Target, the guanine nucleotide exchange factor MSS4 homolog from Hymenoptera: MSTNIIELKKDTEGKNKDKIYCSFCPSKMLNAGAARLINMDFALPYIHSKAEDKANQSETISAYWLIEDMYTFENIGVSHTVGNVKYLACADCERGPVGWHDLSTKKSYVASCRVKYE

Starting nanobody: EVQLVESGGGLVQPGGSLRLSCAASGFTISESYMHWVRQAPGKGLEWIGRIRKDGRTDYAPSLKSLVTISRDNSKNTLYLQMNSLRAEDTATYYCVRGYFIDVPDEDSHWGQGTTVTVSS

Computed backbone of the complex, before any changes:
């Protein structure tokens, strides 16, 4: 998602203006104001489709919603753990990765381009 | 600080019922996933079930007909109702605060446990 489009999704304090939902089902991940937009590069594995399997391939995403307290999520799960990172997935439909969780800092990052806004 | 204090354990006869309580402090219980996990003597941890922030519950398939998880938000307390108790239900029972929907691990906040012994 381009930087210009994502700027429309944050409030004056840099927090999400809209609620954040799974792209594939009605599961609400975050209430409005729950996360702060940050620019950082991090590679996430592609979301797999039934017709496509490019296992172990990733794309670099550069805009993330930062969640400092994991108890802030309304719904969130883990798809798998690799090294010091847990990859995040929808709690209800289990599709992902929608982001990543740093085991050392306990901070979580939701990819701005992998979610829906309401 | 976050604390979880389980109570209600004890000796019960086979076929009996028991309700365990978990009093939470330092956070609002409805703001996190809450789980029950047990450990029989000499065995590994066994996940029993959870209640989500929105009140939906999920249970281990083998226990689904035997247990009920509920909470009382006004008392900040989680409950585990167990019915038709068997000797194999003898275990230490823990309540656990989680932030992933997934089965909690040792990095989660755990209570000290309460021991249930099912014996004639």
């Amino acid at each position: 998602m381009s930087t210009n489009i994502i700027e429309l999704k944050k409030d004056t304090e840099g927090k999400n203006k809209d609620k954040i939902y799974c792209s594939f089902c009605p599961s609400k991940m975050l209430n409005a104001g729950a996360a702060r937009l940050i620019n950082m590069d991090f590679a996430l594995p592609y979301i797999h489709s039934k017709a496509e399997d490019k296992a172990n391939q990733s794309e670099t995403i550069s805009a993330y919603w930062l969640i400092e307290d994991m108890y802030t999520f309304e719904n969130i799960g883990v798809s798998h753990t690799v090294g010091n990172v847990k990859y995040l997935a929808c709690a209800d439909c289990e599709r992902g990765p929608v982001g990543w969780h740093d085991l050392s800092t306990k901070k979580s990052y939701v990819a701005s381009c992998r979610v829906k806004y309401e | 600080e976050v604390q979880l204090v389980e109570s209600g354990g004890g000796l019960v006869q086979p076929g009996g019922s028991l309700r365990l309580s978990c009093a939470a402090s330092g956070f609002t219980i409805s703001e996190s996933y809450m789980h029950w996990v047990r450990q029989a003597p000499g065995k590994g941890l066994e996940w029993i079930g959870r209640i989500r922030k929105d009140g939906r519950t999920d249970y281990a398939p083998s226990l689904k007909s035997l247990v009920t998880i509920s909470r009382d938000n006004s008392k900040n307390t989680l409950y585990l109702q167990m019915n038709s108790l068997r000797a194999e239900d003898t275990a230490t029972y823990y309540c656990v605060r989680g932030y992933f929907i997934d089965v909690p691990d040792e990095d989660s906040h755990w209570g000290q446990g309460t021991t249930v012994t099912v014996s004639s």

The site runs from the target's helical Met70 and Tyr71 through a loop, Phe73 to Ile76, into a strand at Gly77 and Val78. The nanobody's CDR3 lies along this stretch, while Arg52 and Arg56 of CDR2 form salt bridges with target Asp92. Numbering is sequential along each chain, with no antibody scheme applied. All structures and effects on binding here are computed, and none is measured in a laboratory. Each mutant is compared with the baseline, the best design so far.

What happens when CDR3 takes G98P and D102N?

Prediction: The mutant is predicted to bind better and becomes the baseline. Gly98 only grazes target Tyr71, whereas the Pro98 backbone hydrogen bonds to it. Asn102 keeps aspartate's bond to the target's Val78 backbone without the negative charge. Proline may steady the loop, though either change could account for the gain.

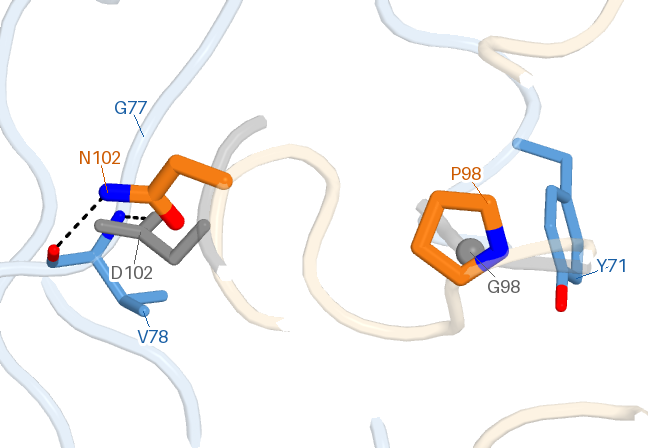
G98P and D102N beside target Tyr71, Gly77 and Val78, with old side chains gray, new ones orange and target residues blue. Only one of the repeated predictions is pictured each time, with dashes for its possible hydrogen bonds; the description keeps to bonds found in a majority of the models.

How does the nanobody fare with S32D in CDR1 and V103I in CDR3?

Prediction: This is a predicted loss. Both positions go from marginal contact to packing, Asp32 on target Tyr71 and Ile103 on target Val78. The added contacts do not explain the result.

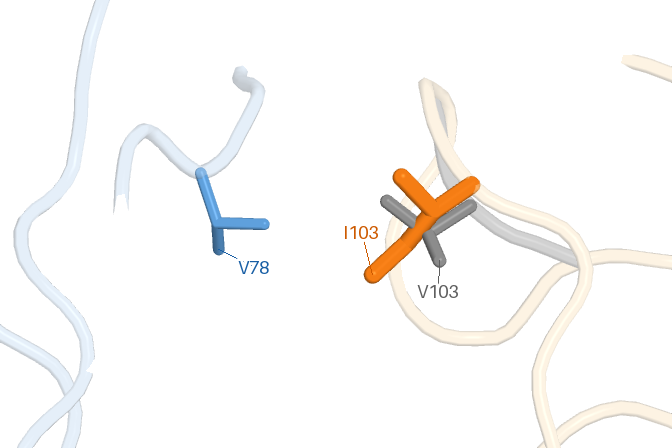
V103I beside target Val78.

What follows from K53Q in CDR2 together with Y99Q in CDR3?

Prediction: Binding is predicted to be far worse. In the baseline, Lys53 forms a salt bridge with target Glu74 and bonds to the target backbone at Tyr71 and Phe73, while Tyr99 rests against target Met70, Tyr71 and His101. The mutant cannot be placed reliably, so its contacts are unknown. Losing the charge, the ring or both may be responsible.

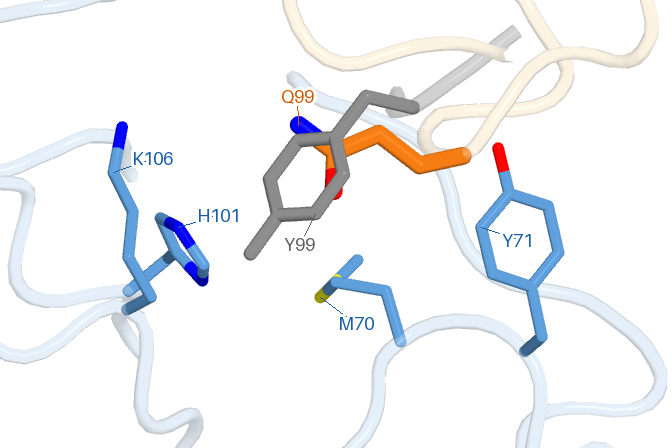
Y99Q with target Met70, Tyr71, His101 and Lys106.

What does Y33W do in CDR1?

Prediction: It brings a predicted gain and is carried forward. Tyr33 hydrogen bonds to target Asn75. Trp33 instead bonds to the target's Glu74 backbone and packs against its Asn75 and Ala91. The larger ring appears to bridge two target loops while still offering a hydrogen bond donor.

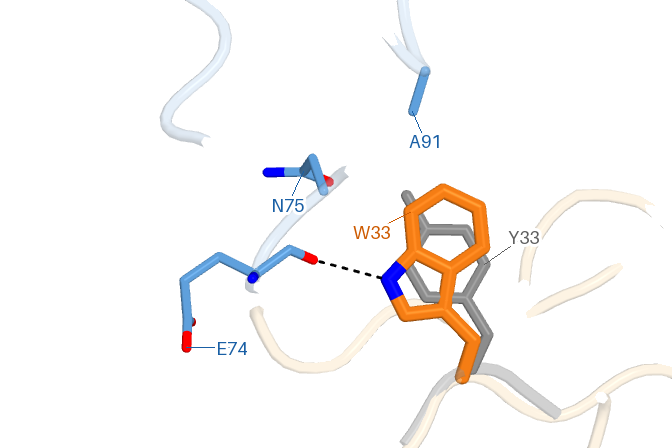
Y33W with target Glu74, Asn75 and Ala91.

How does K53F in CDR2 compare with this baseline?

Prediction: The predicted loss is large. Phe53 lies against target Asn75 but gives up lysine's salt bridge to target Glu74 and its bonds to the target's Tyr71 and Phe73 backbone. An acid and backbone carbonyls probably suit a positive hydrogen bond donor better than a nonpolar ring.

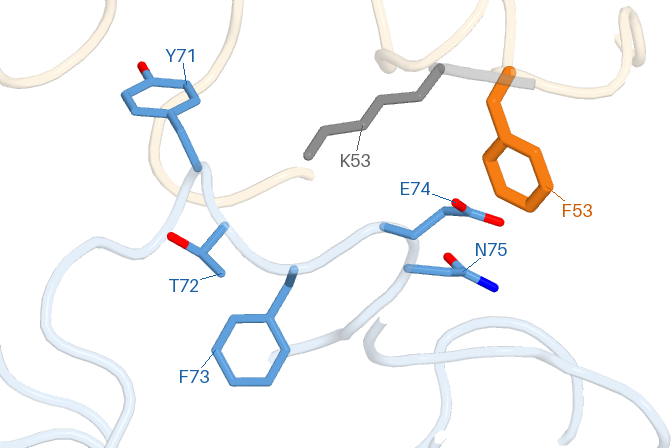
K53F with target residues Tyr71 through Asn75.

What is the effect of S32W in CDR1 with N102L in CDR3?

Prediction: The pair is predicted to bind far worse. Trp32 makes fuller contact with target Tyr71 than serine does. Leu102 stays against target Gly77, but its side chain cannot hydrogen bond to the target's Val78 backbone, and binder Trp33 loses contact with target Ala91. The missing bond is a plausible cause, although bulk at position 32 may also matter.

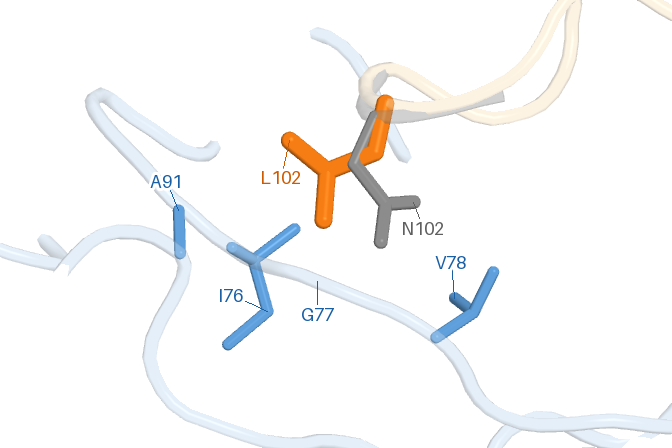
N102L with target Ile76, Gly77, Val78 and Ala91.

Where do I29V in CDR1 and I101R in CDR3 lead?

Prediction: They give a large predicted gain, and both enter the baseline. Ile101 packs against target Asn75 and Ile76. Arg101 keeps those contacts, reaches target Ala91, bonds to the target backbone at Met70 and Phe73, and pairs backbone to backbone with target Ile76. Binder Arg52 also gains a bond to the target's Asp92 backbone. Neither residue at position 29 contacts the target consistently, so arginine is the likelier contributor, but its effect is not isolated.

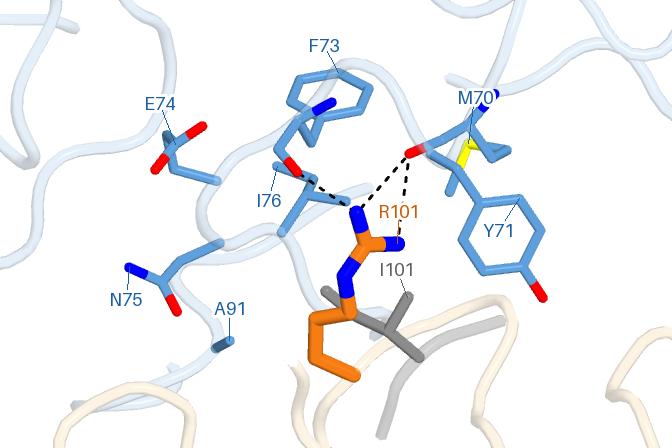
I101R with target Met70, Tyr71, Phe73 through Ile76, and Ala91.

What comes of R97N and Y99W in CDR3?

Prediction: Far worse binding is predicted. Asn97 replaces arginine's packing on target Tyr71 with a hydrogen bond, and Trp99 touches the same target residues as tyrosine. Elsewhere, binder Trp33 and Arg52 lose their hydrogen bonds to target Asn75 and Asp92 respectively, suggesting that the changes disturb the fit across the interface.

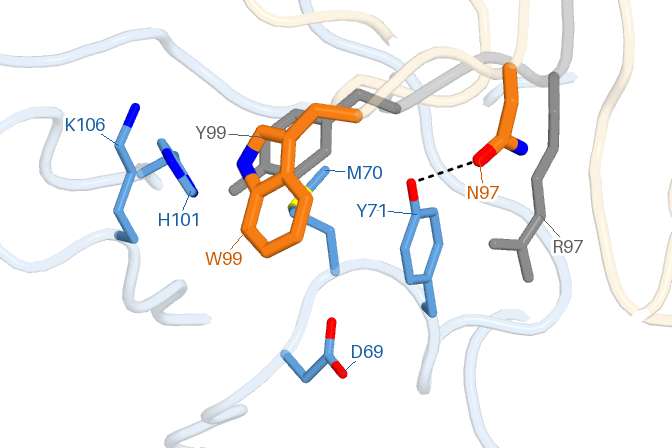
R97N and Y99W with target Asp69, Met70, Tyr71, His101 and Lys106.

And R97P on its own?

Prediction: It too is a large predicted loss. Arg97 leans on target Tyr71, and with proline there, no dependable complex emerges. Proline removes a long side chain and a backbone NH, which may upset both that packing and the base of CDR3.

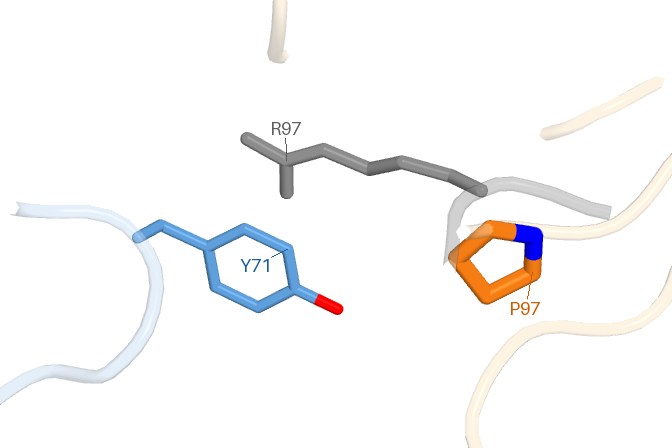
R97P, laid onto the earlier design's pose, beside target Tyr71.

How does CDR3 respond to R101F with D107E?

Prediction: Predicted binding is about the same, and the baseline stays. Phe101 lacks arginine's hydrogen bonds but packs against target Met70, Tyr71, Phe73 and Ile76. Glu107 loses aspartate's salt bridge to target Lys106. Aromatic packing may make up for the missing polar contacts, so a positive charge at binder position 101 seems dispensable.

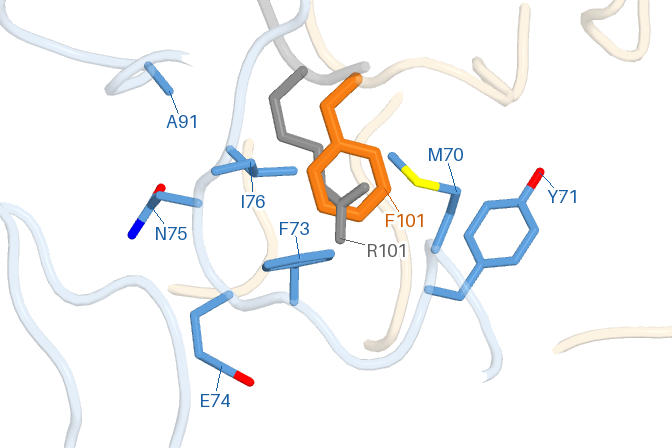
R101F with target Met70, Tyr71, Phe73 through Ile76, and Ala91.

What does P98A do in CDR3?

Prediction: This mutant is predicted to bind far worse. Ala98 scarcely reaches target Tyr71, and the backbone hydrogen bond to it disappears. Alanine has the same carbonyl to offer, so proline's advantage probably lies in holding the backbone in a suitable shape.

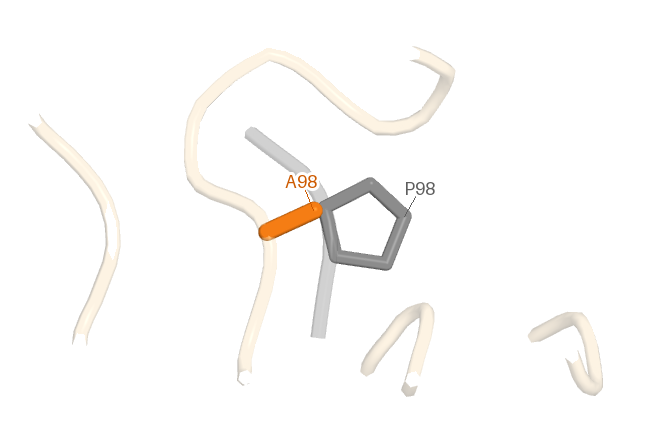
P98A, with no target residue near enough to be drawn.

What happens when W33F in CDR1 accompanies R101F in CDR3?

Prediction: The result is a predicted loss. Phe33 keeps target Ala91 but loses tryptophan's bond to target Asn75 and its contact with target Asp92. Phe101 packs along the target loop without arginine's bonds to target Met70 and Phe73. Since R101F is tolerated alongside D107E, the smaller ring at position 33, which lacks a donor, is the likelier cause.

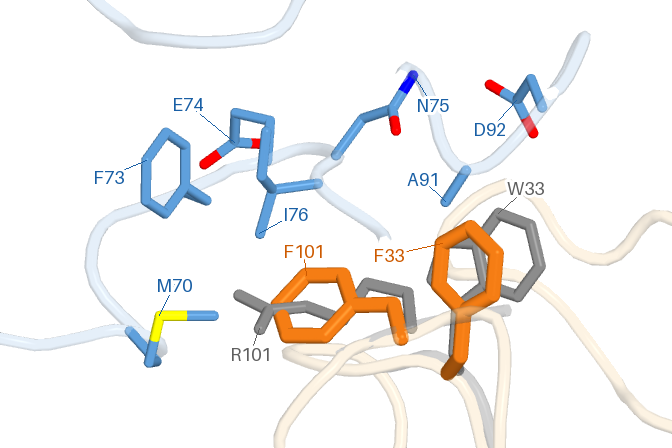
W33F and R101F with target Met70, Phe73 through Ile76, Ala91 and Asp92.

What if W33F is paired with R101I instead?

Prediction: Here the predicted loss is large. Phe33 only brushes target Glu74 and Asn75, and of arginine's contacts Ile101 retains just the packing on target Ile76. This mutant differs from the previous one only at position 101, where a short branched side chain seems to cover the target loop less well than a ring.

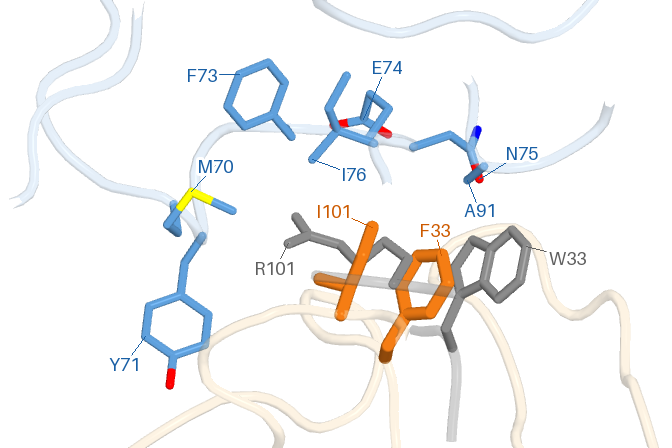
W33F and R101I with target Met70, Tyr71, Phe73 through Ile76, and Ala91.

How do W33S in CDR1 and F100W in CDR3 fare together?

Prediction: They are predicted to bind far worse. Ser33 keeps none of tryptophan's steady contacts. Trp100 meets the same target residues as phenylalanine, including Met70, Val78 and Leu88, but binder Pro98 loses its bond to target Tyr71. A gap at position 33, crowding at position 100, or both could be responsible.

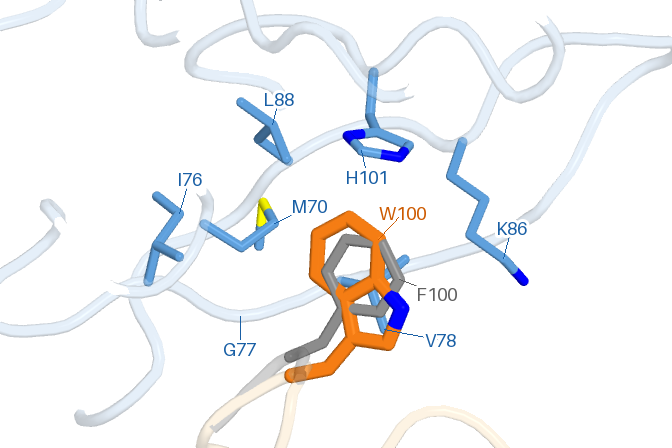
F100W with target Met70, Ile76, Gly77, Val78, Lys86, Leu88 and His101.

What results from R101Y with D107E in CDR3?

Prediction: Predicted binding is essentially unchanged, so neither change is kept. Like arginine, Tyr101 bonds to the target backbone at Met70, Phe73 and Ile76, and it also packs along the loop. Glu107 here preserves the salt bridge with target Lys106. Again, a large side chain appears able to stand in for arginine.

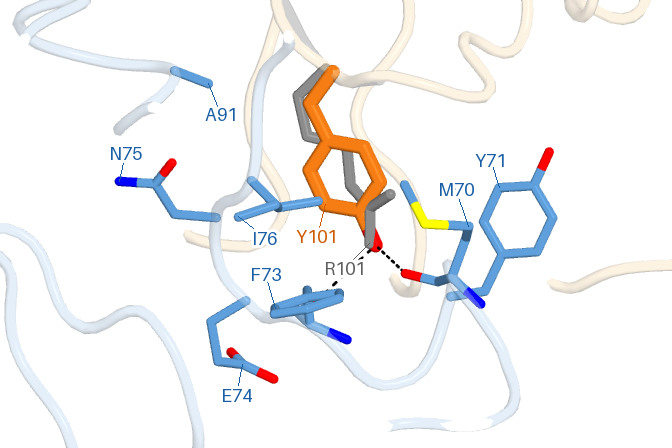
R101Y with target Met70, Tyr71, Phe73 through Ile76, and Ala91.

What is the effect of P98G and Y99L in CDR3?

Prediction: A large predicted loss follows. Gly98 loses proline's backbone bond to target Tyr71, while Leu99 keeps target Met70 and Tyr71 but no longer reaches target His101. The nanobody also shifts on the target. A looser loop would agree with the P98A result, though the lost ring may contribute.

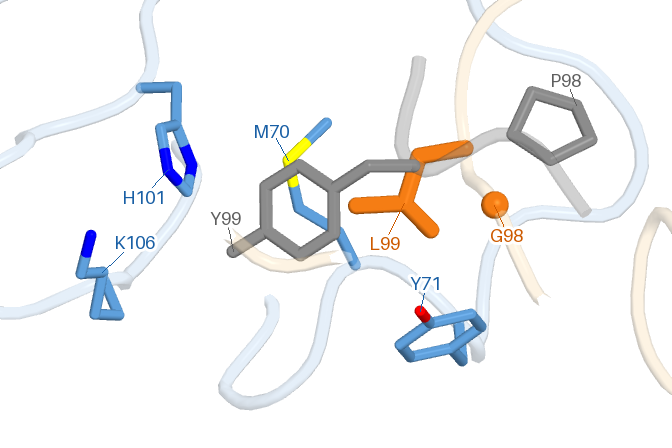
P98G and Y99L with target Met70, Tyr71, His101 and Lys106.

The best design carries I29V, Y33W, G98P, I101R and D102N. It is predicted to bind far better than the start, and its interface is modelled with confidence.

Final nanobody: EVQLVESGGGLVQPGGSLRLSCAASGFTVSESWMHWVRQAPGKGLEWIGRIRKDGRTDYAPSLKSLVTISRDNSKNTLYLQMNSLRAEDTATYYCVRPYFRNVPDEDSHWGQGTTVTVSS

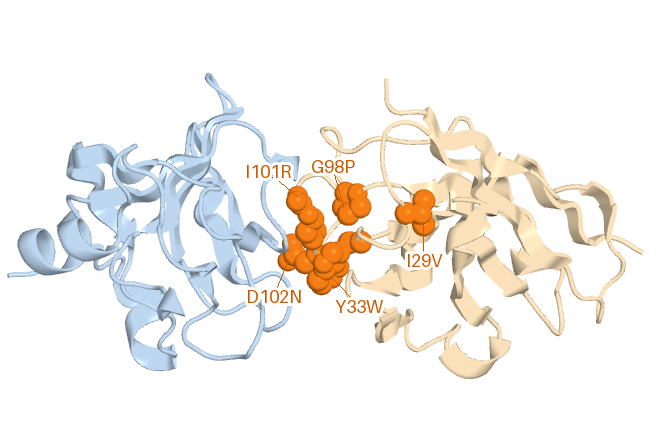
The whole final complex, with the target pale blue, the binder pale orange and side chains that differ from the start as orange spheres.

Against this target, the predictions favor a firmly shaped CDR3 that combines packing with hydrogen bonds to the target backbone. Pro98 appears to set that shape. Arg97, Tyr99 and Phe100 cover the surface around target Met70, Tyr71 and Val78, and Asn102 bonds to the target strand. Binder position 101 does best with a long or aromatic side chain: arginine, or comparably tyrosine or phenylalanine alongside D107E.

Outside CDR3, the predictions favor Trp33 between the target's Asn75 and Ala91 loops, and positive CDR2 residues facing the acids: Lys53 at target Glu74, and Arg52 and Arg56 at target Asp92. They argue against phenylalanine at binder position 53, proline at 97, alanine at 98 and isoleucine at 101. Smaller residues at 33, leucine at 102 and replacements for Ser32 or Tyr99 also look unfavorable, although that evidence comes from paired changes.